Substitutions in a minibinder against a lipocalin-like protein

The target was a lipocalin-like domain-containing protein, taken as this sequence: MRLKIAALALALSVATPAFSQESPIIGAWRMRSLEAGAEGNLKPVPYSGQVIFTEAGTLSVQAQNPDAKAPDTLYTANGYEAYYGPVAINDQDKTFVITIESSLVRNLVGKSMKRKFEVSDNKLVLTPDNPAEGWRVTYERY

The starting design was a minibinder of 64 residues: SEELDERIAIFLNQVSMVLSTGDPNAPEEAMELAKKFAKKHGLSKEEAKELAEQVKEIIEAYQQ

In silico complex, binder last:
């Protein structure tokens, strides 16, 4: 039980905060596209959503599957995904870790998820840390 | 295990997204992804069958 947690905590992240300048991913971002499929063969999925990275070090996530017939996953209730929590951003590695403090789907509370990002002035692309998860989402700055 | 259960949950979310593409081949692709997942994670025959049944149930829900 404790062995996994100790190794993860030591990797941290905490050692190099960027105090003089906020991360370029801070801000509000509107989903422009989601792609999903087998690794290397992703196809468009008509989701909508937004993410908000705050100066206070939190991330808020909302997403909706527009297909009213879609069965819920372990991430959705009635087609909707919503959660927020503290986020640790590593601009050198271009990754972040969200720890879910509050979620529409209660089983997510307390879980941590790591994402890779690419960012420019008005475009943010997120991908899973494990590319076999087979998704890629593109956001545009509000 | 808890780690395997979490990986399965992530995988089933991928299946849901694949089926939401509207591609007529998405059900076949979802079943192939399940076979690859079972092999990659060393699922027993029983675990692989259970996973395939879960994927089939999701496919059926999208077809209604």
């Amino acid at each position: 039980m404790r062995l996994k947690i100790a190794a993860l905590a030591l990797a941290l992240s905490v050692a190099t905060p960027a105090f003089s300048q906020e991360s370029p991913i801070i801000g509000a971002w509107r989903m422009r596209s989601l792609e999903a499929g087998a690794e290397g063969n992703l196809k468009p999925v008509p989701y909508s959503g937004q993410v908000i990275f705050t100066e206070a070090g939190t991330l808020s996530v909302q997403a909706q599957n527009p297909d009213a017939k879609a069965p819920d996953t372990l991430y959705t209730a009635n087609g909707y995904e919503a959660y927020y929590g503290p986020v640790a951003i590593n601009d050198q590695d271009k990754t972040f870790v969200i720890t879910i403090e509050s979620s529409l789907v209660r089983n997510l509370v307390g879980k941590s998820m790591k994402r890779k990002f690419e960012v420019s002035d008005n475009k943010l692309v997120l991908t899973p840390d494990n590319p076999a998860e087979g998704w890629r989402v593109t956001y545009e700055r509000y | 295990s808890e780690e395997l259960d979490e990986r399965i949950a992530i995988f089933l979310n991928q299946v849901s997204m694949v089926l939401s593409t509207g591609d007529p081949n998405a059900p076949e692709e979802a079943m192939e992804l399940a076979k690859k997942f079972a092999k990659k994670h060393g699922l027993s025959k029983e675990e692989a069958k259970e996973l395939a049944e879960q994927v089939k149930e999701i496919i059926e829900a999208y077809q209604q």

The site consisted largely of loops. The binder's first helix lay across target L74, Y75 and E133, and set M17 against a hydrophobic patch of target L34, A36, Y47 and W135. Its second helix met target A38, and its third rested on target P71. All structures and binding effects here were computed with a model, and none was measured. Each trial altered the best design so far, which we will call the parent sequence.

The first trial, Q14→L in the binder's first helix, increased predicted affinity. Glutamine had hydrogen-bonded to the backbone of target G37 and touched E133. Leucine gave up that bond but lay against target G37, E133 and G134. Glycines leave the backbone exposed, and a nonpolar side chain may have covered that surface better. L14 was carried forward.

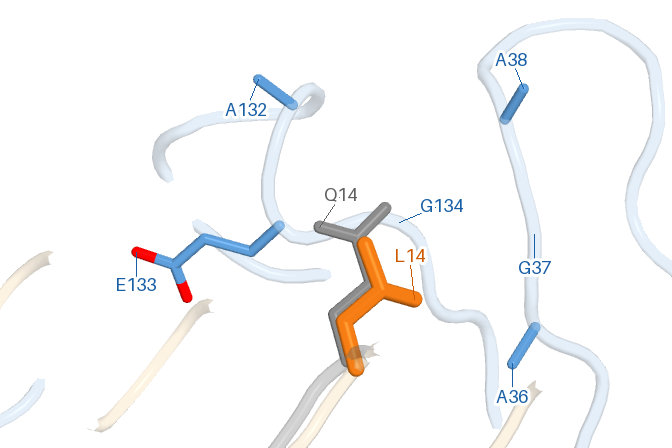
Binder Q14→L near target G37, E133 and G134, with the old side chain gray, the new one orange and target residues blue. The close-ups each come from a single predicted structure, whose polar contacts are dashed; some don't hold up in repeat predictions, and the text doesn't count them.

Trial 2 paired M17→I with T21→E, and the predicted effect was strongly negative. Methionine had touched target L34, A36 and W135, and threonine target K43, but the variant could not be placed with confidence. Branched isoleucine may have lacked methionine's reach, though either substitution could have been responsible.

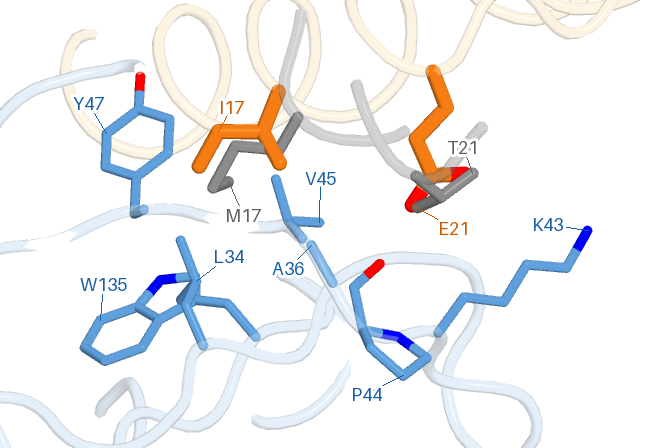
Binder M17→I and T21→E with target L34, A36, K43 and W135.

In trial 3, I58→L in the third helix made no appreciable difference in silico. Both isomers rested on target P71, whose ring apparently accepted either shape. The parent sequence stayed as it was.

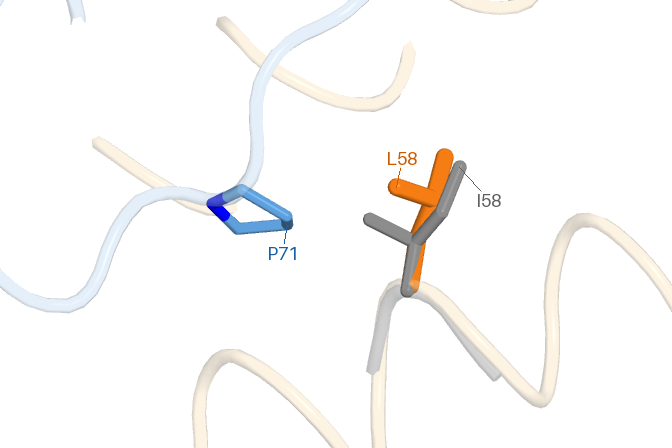
Binder I58→L beside target P71.

Trial 4, A9→L with M17→W, underperformed in silico. Position 9 still touched target L74. Tryptophan kept methionine's partners, added target V45 and Y47, and hydrogen-bonded to the latter. Elsewhere, however, binder L14, I58 and Y62 lost contacts with target E133, P71 and K69, respectively. The large ring may have gained locally at the expense of the wider fit.

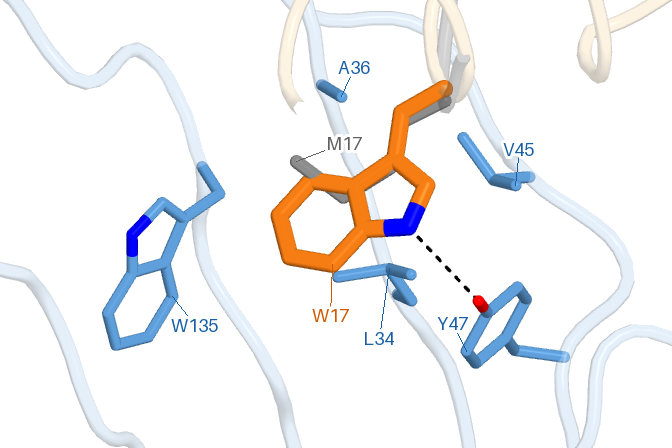
Binder M17→W among target L34, A36, V45, Y47 and W135.

With I10→F in trial 5, predicted affinity decreased sharply. Phenylalanine met the same target residues as isoleucine, Y75 and E133, but binder L14, one helical turn away, lost its contact with E133. The rigid ring perhaps crowded a surface that the two positions shared.

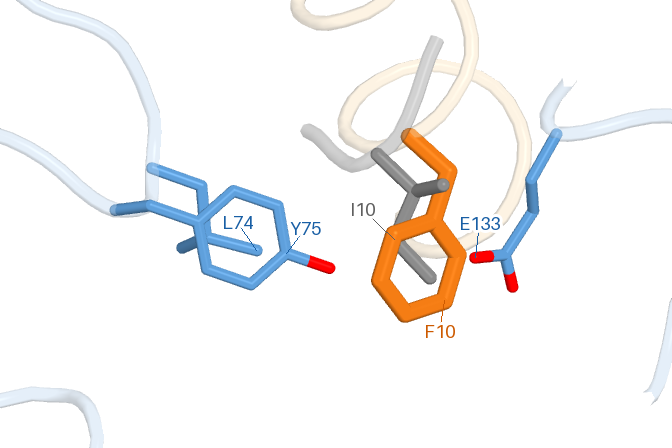
Binder I10→F near target L74, Y75 and E133.

Trial 6 combined R7→Y and I58→K, which left the design much less likely to bind, by the model. Position 7 only grazed target N130 before and after. Lysine, meanwhile, gave up the packing on target P71 and scarcely reached D72. Losing that nonpolar contact was a plausible cause, although neither substitution was tested alone.

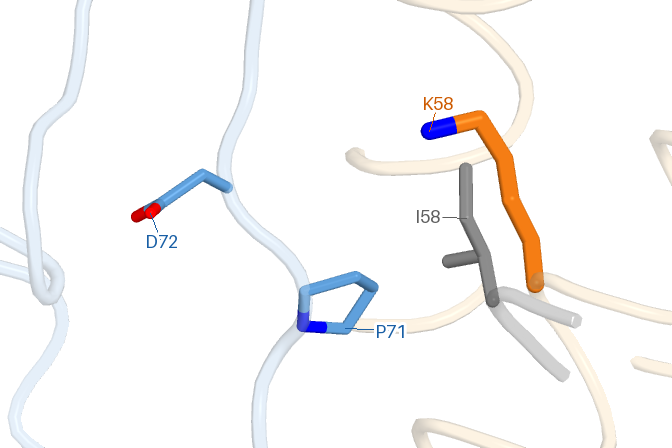
Binder I58→K with target P71 and D72.

V18→F and T21→S, in trial 7, were together predicted to be very harmful. Valine had only brushed target A36 and G37, while threonine leaned on target K43. No reliable arrangement emerged for the variant, so we can only suggest that phenylalanine lacked room, or that threonine's methyl group was missed.

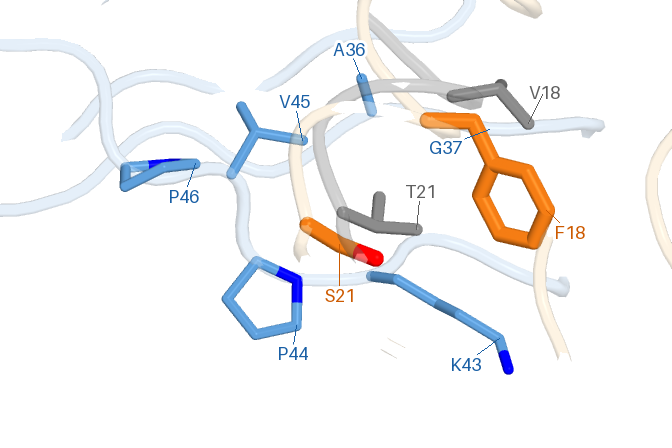
Binder V18→F and T21→S near target A36, G37 and K43.

Trial 8 took A9→L alone, and it was predicted to be harmless, with no gain to carry forward. Leucine touched target L74 just as alanine had. That pointed to tryptophan at position 17 as the likely trouble in trial 4.

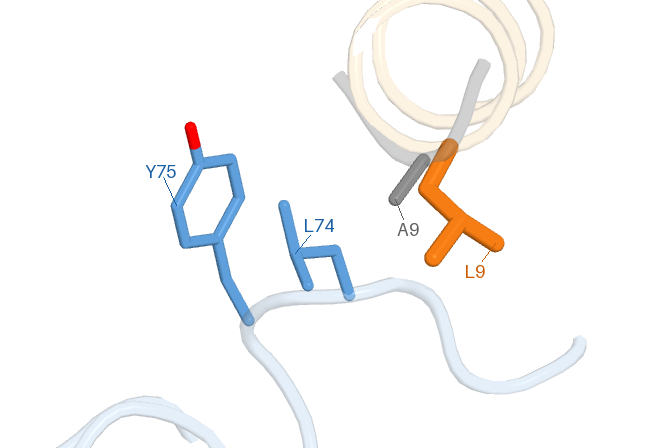
Binder A9→L beside target L74 and Y75.

Trial 9, I10→V with A61→L, left predicted affinity about level and was not retained. The smaller valine kept target E133 but let go of Y75, and position 61 stayed on target P71. Unless the two effects cancelled, position 10 tolerated trimming better than an aromatic ring.

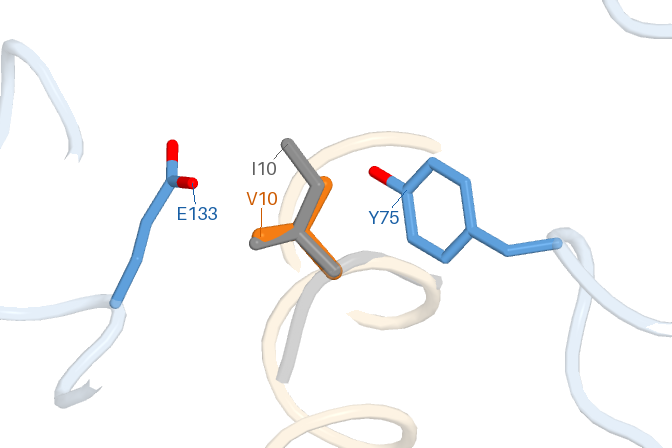
Binder I10→V with target Y75 and E133.

In trial 10, L14→D had a large negative predicted effect. Leucine had covered target G37, E133 and G134, whereas the aspartate variant found no convincing placement. A short, negatively charged side chain would offer little nonpolar surface and probably repel E133.

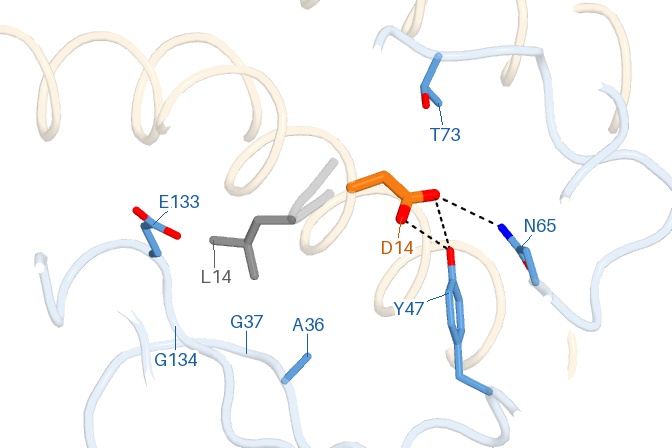
Binder L14→D near target G37, E133 and G134.

Trial 11 introduced T21→G and L33→W, and underperformed badly in silico. Glycine lost the contact with target K43, while tryptophan, on the second helix, touched target G37 as well as A38. The whole binder shifted, with its N13 moving from target Y75 to L74. A more flexible helix, the added bulk, or both could have displaced it.

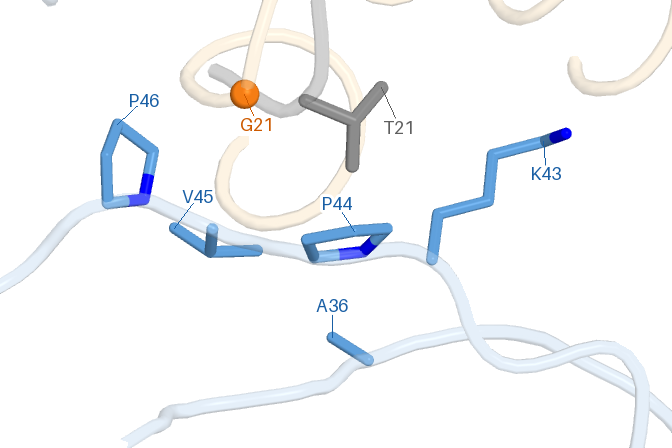
Binder T21→G beside target K43, P44, V45 and P46.

Trial 12 joined I58→L to Y62→H, and the pair was predicted to be helpful. Position 58 remained on target P71. Tyrosine had lain against target D67, A70 and P71 and bonded to the K69 backbone; histidine instead hydrogen-bonded to D67 and rested on K69. Binder S16 and S20 also gained hydrogen bonds, to the target's P71 backbone and D67 respectively. Since I58→L alone had been neutral, histidine probably made the difference, its smaller polar ring perhaps letting this loop settle against the first helix. Both substitutions entered the parent sequence.

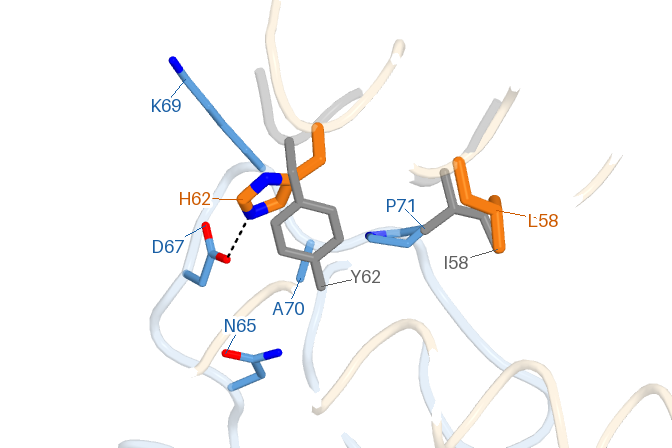
Binder Y62→H and I58→L with target D67, K69, A70 and P71.

In trial 13, A9→Y with D23→Y greatly decreased predicted affinity. Position 9 still met target L74, but position 23, in a binder loop, traded its salt bridge with target K43 for simple packing. Binder S16 also lost its bond to target P71. The missing charge offered a likely explanation, though a cost from tyrosine at 9 could not be excluded.

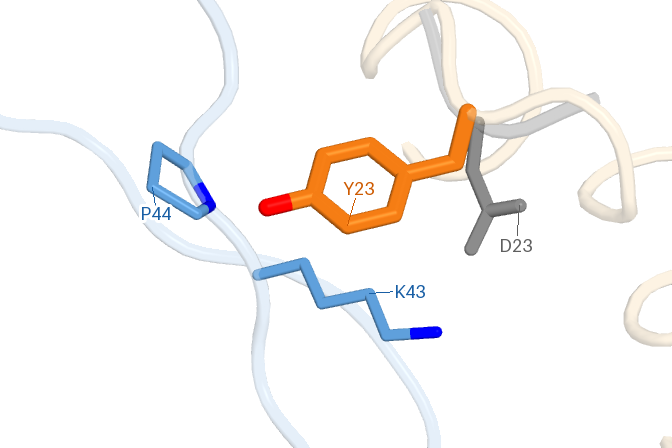
Binder D23→Y near target K43 and P44.

N13→F and S20→E, in trial 14, made the design far less likely to bind, by the model. Asparagine had hydrogen-bonded to target T73, and serine to target N65 and D67. The variant gave no dependable structure of the complex. Phenylalanine could not supply the first bond, and glutamate may have been repelled by D67, but their effects were not separated.

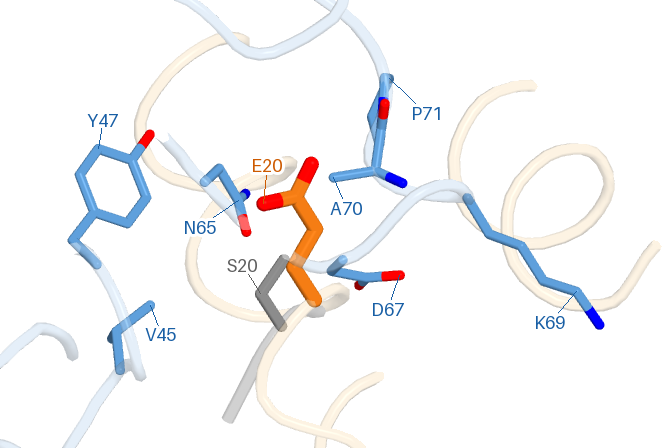
Binder S20→E near target N65 and D67, with the variant overlaid on the earlier design's pose.

Trial 15 tried N25→D and E47→Q, and the predicted effect was neutral. These positions, on the second and third helices, made no lasting contact with the target before or after. The parent sequence was kept.

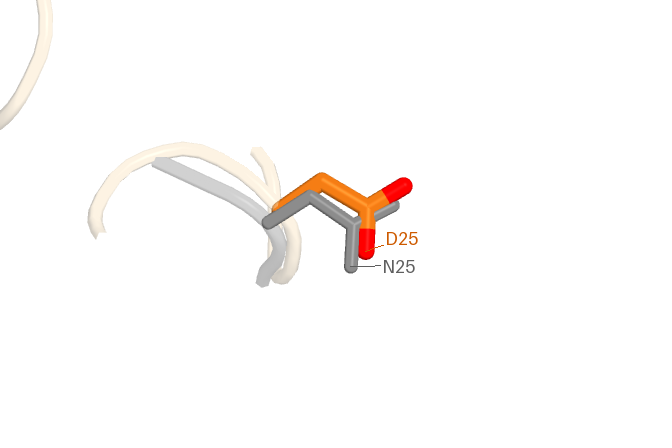
Binder N25→D, with no target residue near enough to draw.

Trial 16, H41→N with E47→Q, outperformed the parent sequence in silico, and both were retained. Neither position 41, on the second helix, nor position 47 touched the target steadily in either form. Binder M17 gained a contact with target V45, but the contacts did not explain how these substitutions helped, and neither was tried alone.

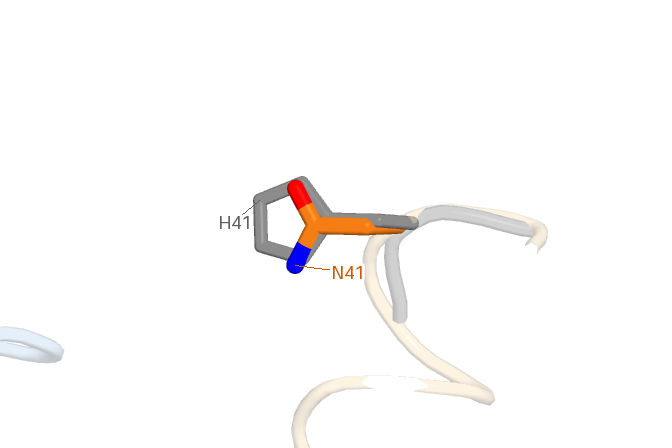
Binder H41→N, with no target residue near enough to draw.

The best design thus carried Q14→L, H41→N, E47→Q, I58→L and Y62→H. It far outperformed the start in silico, with a confidently predicted interface, and its sequence was: SEELDERIAIFLNLVSMVLSTGDPNAPEEAMELAKKFAKKNGLSKEQAKELAEQVKELIEAHQQ

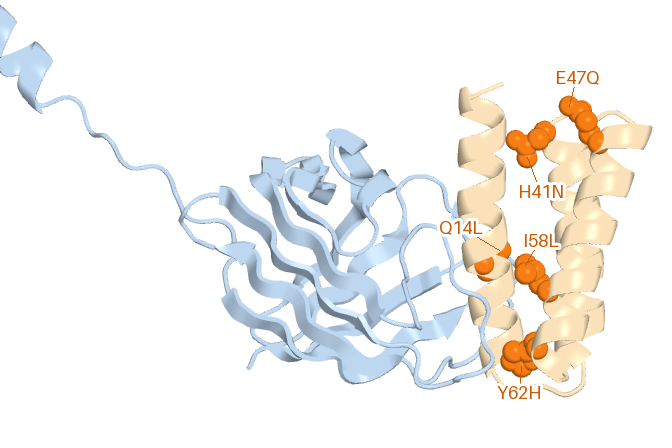
The final complex, with the target pale blue, the binder pale orange and side chains that differ from the start as orange spheres.

So what did this target want from a binder? The predictions favored a first helix with moderately sized nonpolar side chains: isoleucine or perhaps valine at 10 against target E133, leucine at 14 over target G37 and G134, and methionine at 17 on target L34, A36 and W135. On the third helix, either leucine or isoleucine at 58 suited target P71.

Around these, the favored design kept polar partners: binder N13 for target T73, S16 for the target's P71 backbone, S20 and H62 for target D67, and T21 with an acidic D23 for target K43. The predictions argued against aromatic bulk at binder position 10, and probably 17, and against negative charge at 14. With less certainty, because the substitutions came in pairs, they also disfavored phenylalanine at 13 or 18, glutamate at 20, lysine at 58, and replacing T21 or D23.